Target, the enamine deaminase RidA from Pseudomonadota: MVHKRNNPKSVSIPQNYYQSVEVEEGARFLFVAGQTGVALDGSVADGIEEQSKQAFSNMVNILSASGYGLEDVVFMKTFLVSRQDREKYQKVRASIWGDNKPASTFLIVSGLASPDYLVEVECIAAKKF

Starting antibody Fv: VH: QVQLVQSGAEVKKPGASVKVSCKASGYIPLAYRMHWVRQAPGQRLEWMGWILPLSPQTRYSQKFQDRVTITRDTSTTTAYMELSSLRSEDTAVYYCALEDLFKGRRVFHIWGQGTMVTVSS VL: DIVMTQSPDSLAVSLGERATINCKSSQSLLHSSIGRNLLAWYQQKPGQPPNLLIYWANRLYSGVPDRFSGSGSGTDFTLTISSLQAEDVAVYYCHQSYDVPHTFGGGTKVEIK

Modelled complex:
């Protein structure tokens, strides 16, 4: 494993993220701009489930373009507009990440750049090439 | 443990279409691309395109863009490749191949068994 | 499209001897951001799909015997089988994933002499 993912006993053990991720010396960082449910053709996916899938599709495409994979993501931020969407979003996220989870911040915000956007995700990846 | 199982061999006439299926047996994470690659008898492998089932999103080789459609079943881990306006030179074995987006290596580490498509008049 | 050229088209090697296969690309496969060559090697036996051997030009895929190795950079690449075994009789293909369309070499058939 390139990076060490930790849940120290001095804090609670979360289900959907790790409390910290230690980056290996000499790793190169990639900062991925926030991704929404907007497809390549500019269309916005319908509903939180499809927007979440599209946002993560955009993220994996950006990672792949620079030679990173999802396992290289060390930190992620999630922005949702509605608490009611949390469970559906988390189900999509869990189906993608499994046990190889990043450190994470998850917020409910008053809005995103467009009223059509229900979710935005950004991440930091690190990999020693 | 993951296997890609493709539909059976097909015999088609020129001008027809063929649709080949590729189903993953076992669990795979949703972060993958499914590629389609063909091989005419005695010839090199030829990439046709991919689908990212998560959105979905597709990318096609320019050679096939007007005739190929790659889709997926939203309820299963099944991808489909349809090639229309078949010609005798489309006679080939058609493979599906999986790219793992967790690793980000841009390689095809799991391949289906192949589907022979014969186009003859 | 990136053209991939393999040589030789076929080669006969005695059991236990070294087999060397060359692949040349029409442009550099060294990805500046990744710092790796986006070149892979596959083995294909008759009636079977290809099997991945090497990724990033020189990285051995999990479960592949260590008699297989890859080398080269930029446009010139080599697959080496250090001690040919009977089960290594196959056609070997190089594959570039630097750009779409993905392209493959013409193949090199390896036979027992």
């Amino acid at each position: 494993m390139v990076h060490k993912r930790n849940n120290p006993k001095s804090v609670s053990i979360p289900q959907n993220y790790y409390q910290s991720v230690e980056v290996e010396e000499g790793a190169r960082f990639l900062f991925v701009a926030g991704q929404t449910g907007v497809a390549l053709d500019g269309s916005v996916a319908d509903g939180i489930e499809e927007q979440s899938k599209q946002a993560f599709s955009n993220m994996v495409n950006i990672l792949s373009a620079s030679g990173y994979g999802l396992e290289d993501v060390v930190f992620m931020k999630t922005f949702l507009v509605s608490r009611q969407d949390r469970e559906k979003y988390q189900k999509v996220r869990a189906s993608i990440w499994g046990d190889n989870k990043p450190a994470s911040t998850f917020l409910i915000v008053s809005g995103l750049a467009s009223p059509d956007y229900l979710v935005e995700v950004e991440c930091i990846a690190a990999k020693k090439f | 443990q993951v296997q890609l199982v493709q539909s059976g061999a097909e015999v088609k006439k020129p001008g027809a279409s063929v649709k080949v299926s590729c189903k993953a047996s076992g669990y795979i994470p949703l972060a993958y691309r499914m590629h389609w690659v063909r091989q005419a008898p005695g010839q090199r492998l030829e990439w046709m395109g991919w689908i990212l089932p998560l959105s979905p999103q597709t990318r096609y080789s320019q050679k096939f863009q007007d005739r190929v459609t790659i889709t997926r079943d939203t309820s299963t881990t099944t991808a489909y490749m349809e090639l229309s306006s078949l010609r005798s030179e489309d006679t080939a074995v058609y493979y599906c191949a999986l790219e793992d987006l967790f690793k980000g290596r841009r390689v095809f580490h799991i391949w289906g068994q192949g589907t022979m498509v014969t186009v003859s008049s | 499209d990136i053209v991939m050229t393999q040589s030789p088209d076929s080669l006969a090697v005695s059991l236990g001897e070294r087999a060397t296969i060359n692949c040349k690309s029409s442009q550099s496969l060294l990805h500046s951001s990744i710092g790796r060559n986006l070149l892979a090697w596959y083995q294909q036996k008759p009636g079977q799909p290809p099997n991945l051997l090497i990724y990033w030009a020189n990285r051995l895929y999990s479960g592949v015997p260590d008699r297989f190795s890859g080398s080269g950079s930029g446009t010139d690449f080599t697959l080496t089988i250090s001690s040919l075994q009977a089960e290594d009789v196959a056609v070997y293909y190089c594959h570039q994933s630097y750009d779409v369309p993905h392209t493959f070499g013409g193949g090199t058939k390896v036979e027992i002499k």

The site lay mainly on target helices bearing Lys53 to Ser66, Leu70 to Asp72, and Ser95 and Ile96. The heavy chain (HC) covered most of this surface, while the light chain (LC) reached toward the target's Arg28, Gly67, Lys127 and Phe129. Residues marked HC or LC belong to the binder and all others to the target, with each chain numbered sequentially. All structures and binding effects were computed, not measured. Each trial modified the best design so far, called the parent sequence.

## Trial 1

In the HC L54R, L101F and F102W variant, predicted recognition of the target was far poorer than in the parent sequence. HC Leu54 had rested against Lys53, Phe56 and Ile96, while HC Leu101 and HC Phe102 had formed backbone hydrogen bonds with Leu70. No reliable binding mode emerged. Added charge and bulk may have disrupted these largely nonpolar contacts.

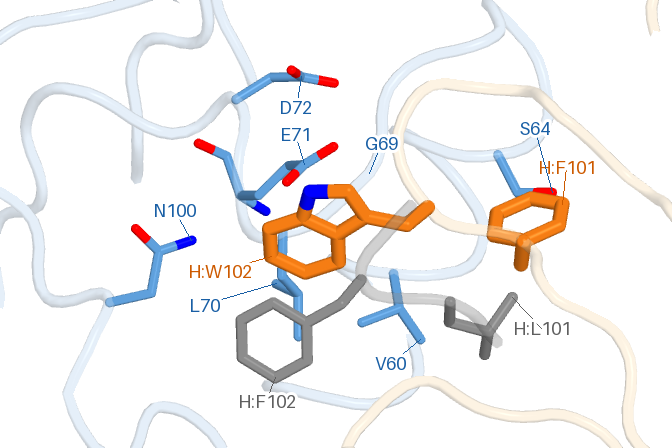
HC F102W and L101F, overlaid on the parent's pose near Val60, Leu70 and Glu71, with old side chains gray, new ones orange and target residues blue. Each close-up shows one of several predicted models, with close polar atoms joined by dashes; the text follows the consensus of the predictions, so the two can differ.

## Trial 2

The variant carrying HC L30P, HC L52I and LC S33T was predicted to engage the target about as strongly as the parent sequence, which was retained. HC Pro30 gained contact with Ile96, but HC Leu54 and HC Phe102 lost theirs, and HC Ile52 only grazed Ser57. LC Thr33 preserved a backbone hydrogen bond to Arg28. Gains and losses may have cancelled.

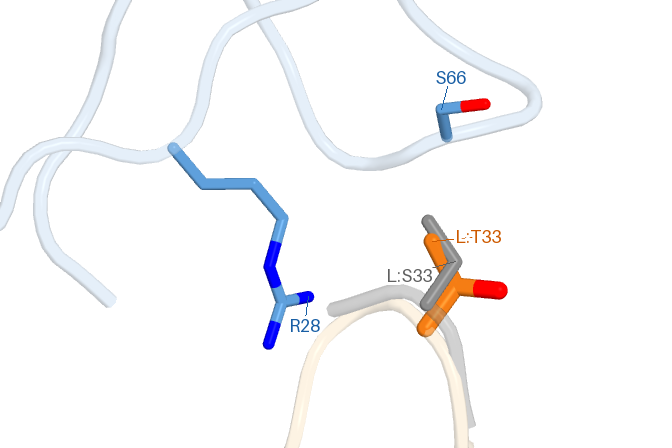
LC S33T beside Arg28 and Ser66.

## Trial 3

HC L54N, HC S55A and LC S32K rendered the binder far less potent in the model, leaving no dependable complex. In the parent sequence, HC Ser55 had lain against Gln54, and LC Ser32 had lacked a steady partner. Polar asparagine probably suited the Phe56 and Ile96 surface poorly, although its effect was not isolated.

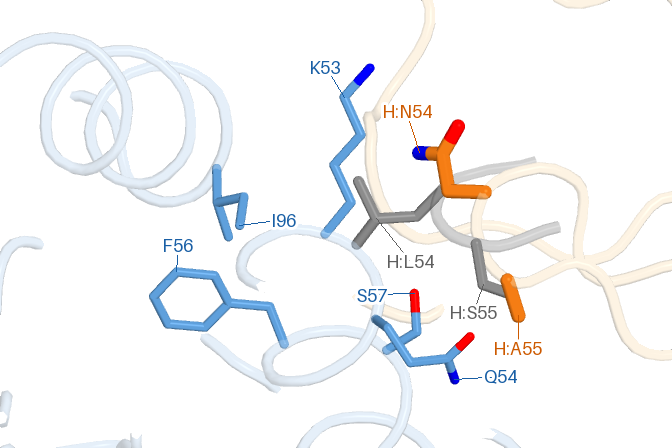
HC L54N and S55A near Lys53, Gln54, Phe56 and Ile96.

## Trial 4

HC P29S appeared to leave predicted affinity higher, and the mutation was carried forward. The proline had only brushed Ser95 and Ile96. Serine hydrogen-bonded to the Ile96 backbone, and neighbouring HC Leu30 gained a backbone-to-backbone bond with Ser95. Exchanging a rigid ring for a small hydroxyl side chain probably let the loop settle against the target's main chain.

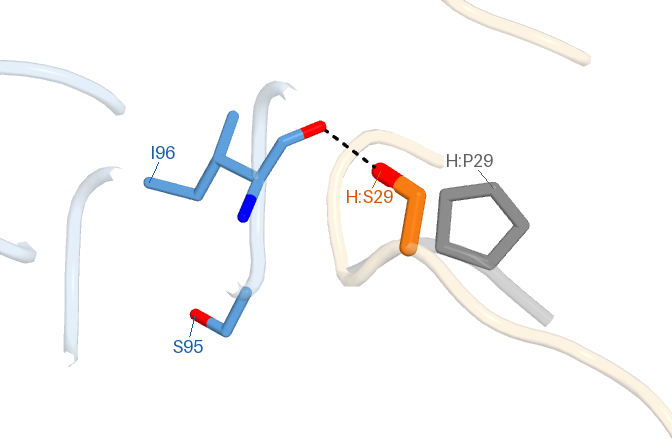
HC P29S beside Ser95 and Ile96.

## Trial 5

The HC L30R, L54V and L101E variant, modelled with the target, was seemingly a far weaker binder and adopted no convincing pose. The three leucines had contacted Ser95, the Phe56 patch and Val60, respectively. Valine may have been too short, and glutamate ill suited to a nonpolar partner, but the individual costs remained unknown.

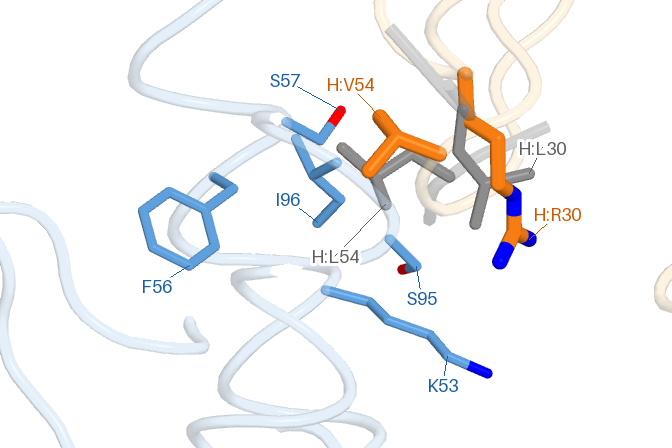
HC L54V and L30R near Phe56, Ser95 and Ile96.

## Trial 6

In the HC L52Y variant, computed recognition was much poorer than in the parent sequence. Tyrosine pressed against Ser57, Val60 and Asn61, which leucine had only skimmed, while HC Arg33 lost its hydrogen bond to Ser64. The ring probably crowded the helix face, so closer contact did not mean a better fit.

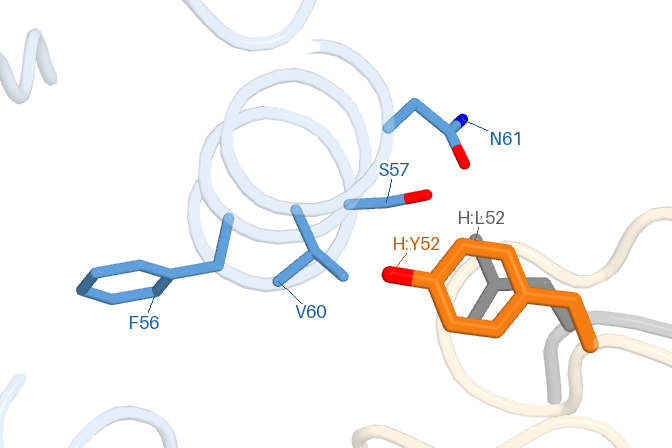
HC L52Y beside Ser57, Val60 and Asn61.

## Trial 7

The variant with HC Q57E, LC S33A and LC G35T was predicted to engage the target less strongly than the parent sequence. HC Glu57 still hydrogen-bonded to Asn61, LC Ala33 kept the backbone bond to Arg28, and LC Thr35 added a bond and packing there. These contacts did not explain the decline.

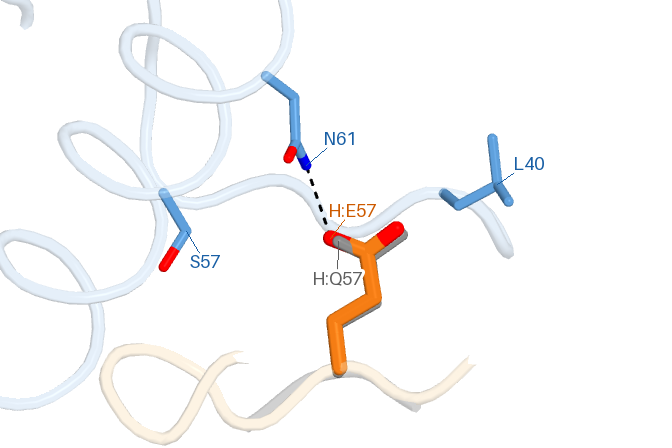
HC Q57E near Leu40, Ser57 and Asn61.

## Trial 8

HC F102L rendered the binder less potent in the model. Leucine preserved the backbone bonds with Leu70 and Glu71 and still lay against Leu70, but lost the ring's packing with Glu71, Ile96, Trp97 and Asn100. The smaller side chain apparently left this recess underfilled.

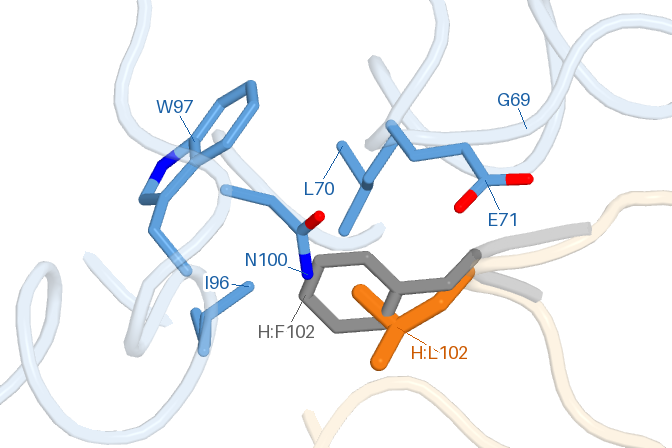
HC F102L among Leu70, Glu71, Ile96, Trp97 and Asn100.

## Trial 9

HC F102L together with LC H31L and LC N58D seemed to leave predicted affinity higher, and all three entered the parent sequence. HC Leu102 now rested on both Leu70 and Glu71. LC Leu31 met Ser66, whereas histidine had only grazed Ala65. Hydrogen bonds appeared from the LC Ser32 backbone to Arg28 and from LC Ser33 to the Ser66 backbone, although LC Ile34 left Ser66. LC position 58 had no steady contact before or after.

Since HC F102L alone had been unfavourable, the gain presumably depended on one or both LC mutations, perhaps through a better-seated loop.

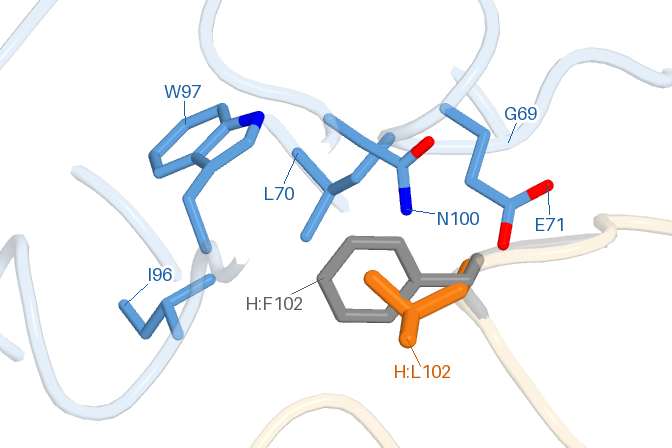
HC F102L near Leu70, Glu71, Ile96 and Trp97.

## Trial 10

Modelled in complex, the variant with HC A31M, LC I34Q and LC W56Y was seemingly a weaker binder than the parent sequence. HC Met31 reached Val60, Leu70 and Ile96, but the bond from HC Ser29 to Ile96 disappeared. LC Gln34 bonded to the Ser66 backbone yet lost isoleucine's contact with Tyr68. LC Tyr56 gave up tryptophan's packing on Lys127 and Phe129. The losses apparently outweighed the additions.

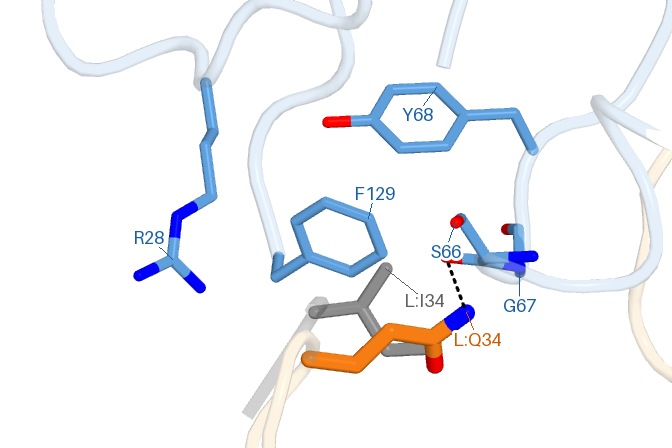
LC I34Q near Ser66, Gly67, Tyr68 and Phe129.

## Trial 11

In the variant combining HC Y27N, HC K103Y and LC L31I, predicted recognition was far poorer, and no trustworthy pose was found. HC Tyr27 had been marginal at Ser95, and LC Leu31 had touched Ser66. HC Lys103 had formed a salt bridge with Glu71, which neutral tyrosine could not reproduce. That loss was a plausible but unisolated cause.

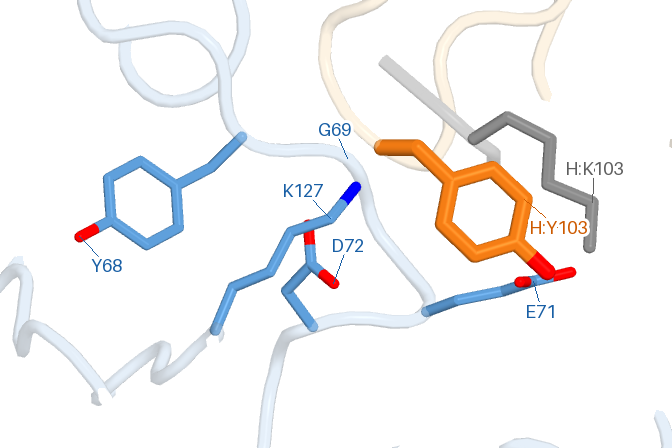
HC K103Y, overlaid on the parent's pose near Glu71, Asp72 and Lys127.

## Trial 12

The HC A31V variant was expected to engage the target less strongly than the parent sequence. Valine lay more firmly against Leu70 and Ile96 than alanine had, but HC Ser29 again lost its bond to Ile96. As with methionine, extra bulk here probably displaced the loop.

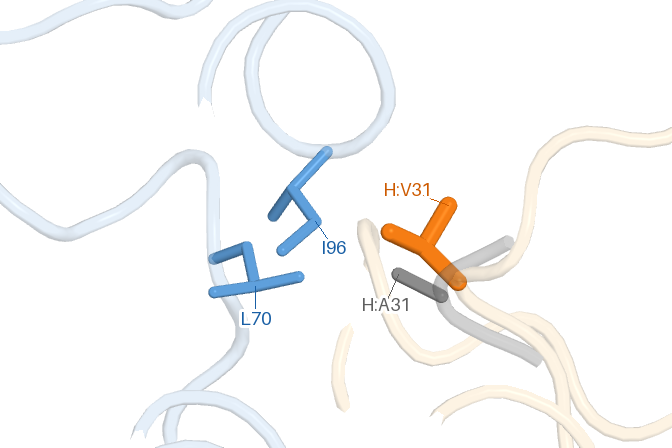
HC A31V beside Leu70 and Ile96.

## Trial 13

HC P53I, LC R36I and LC L38R rendered the binder more potent in the model, and all were kept. LC Arg38 hydrogen-bonded to the backbone of Ser64 and Ala65, where leucine had made no steady contact. Arginine suits the exposed carbonyls at a helix end. LC Ile36 retained packing on Phe129 without the former hydrogen bond.

HC position 53 remained out of contact, but nearby HC Ser55 exchanged a bond to Ser57 for one to Gln54. HC Arg106 traded its Ala65 bond for another to Ser64, and LC Leu31 left Ser66. No single mutation could be credited.

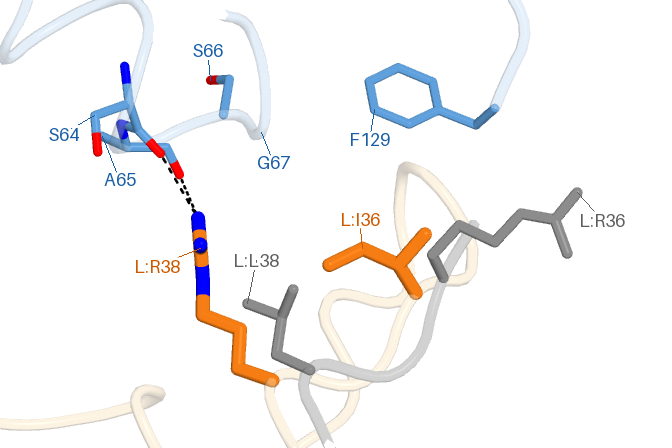
LC L38R and R36I near Ser64, Ala65 and Phe129.

## Trial 14

HC F108L seemed to leave predicted affinity about where it was, and the parent sequence stood. Neither side chain made steady contact with the target, consistent with the neutral outcome.

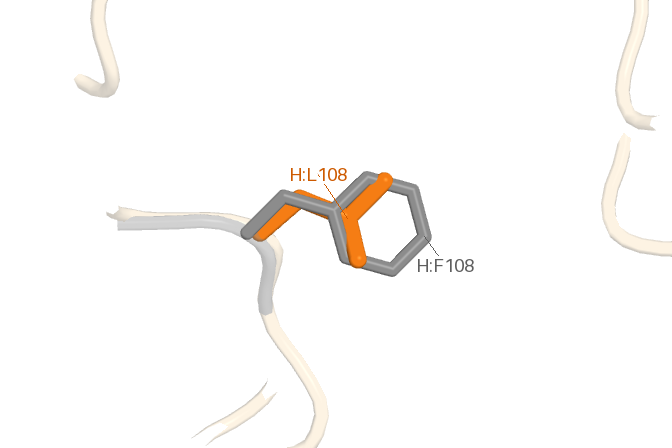
HC F108L, with no target residue close enough to be drawn.

## The final design

The best design came from trial 13 and was predicted to bind far better than the starting antibody. It carried HC P29S, P53I and F102L, with LC H31L, R36I, L38R and N58D.

Final sequence: VH: QVQLVQSGAEVKKPGASVKVSCKASGYISLAYRMHWVRQAPGQRLEWMGWILILSPQTRYSQKFQDRVTITRDTSTTTAYMELSSLRSEDTAVYYCALEDLLKGRRVFHIWGQGTMVTVSS VL: DIVMTQSPDSLAVSLGERATINCKSSQSLLLSSIGINRLAWYQQKPGQPPNLLIYWADRLYSGVPDRFSGSGSGTDFTLTISSLQAEDVAVYYCHQSYDVPHTFGGGTKVEIK

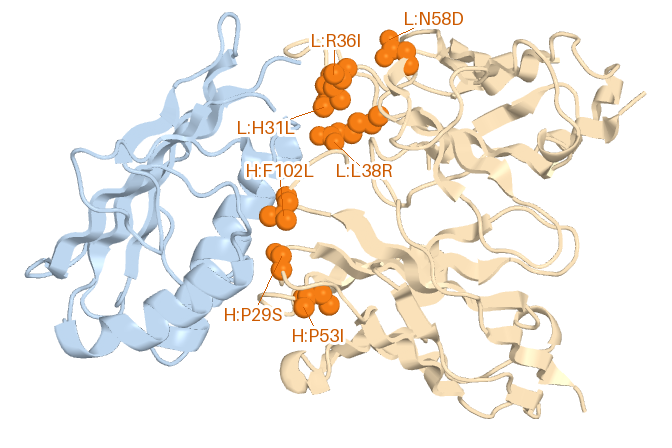
The final complex, with the target pale blue, the binder pale orange and mutated side chains as orange spheres.

The predictions favoured a binder that satisfied the target's main chain: HC Ser29 and HC Leu30 at Ile96 and Ser95, HC positions 101 and 102 at Leu70 and Glu71, and HC Arg106 and LC Arg38 at the Ser64 helix end. Polar side chains met Gln54 (HC Ser55) and Asn61 (HC Arg33 and HC Gln57), while positively charged HC Lys103 paired with Glu71.

Nonpolar packing came from HC Leu54 at Phe56 and Ile96, HC Leu101 at Val60, and LC Ile34, LC Ile36 and LC Trp56 at Phe129. HC position 102 favoured phenylalanine when tested alone, although leucine served alongside the LC mutations.

The predictions argued against enlarging HC Ala31 or placing tyrosine at HC position 52. Replacing HC Leu54, HC Leu101 or HC Lys103 also looked risky, though these were changed only in combinations. Extra packing that cost an existing hydrogen bond tended to lower predicted affinity.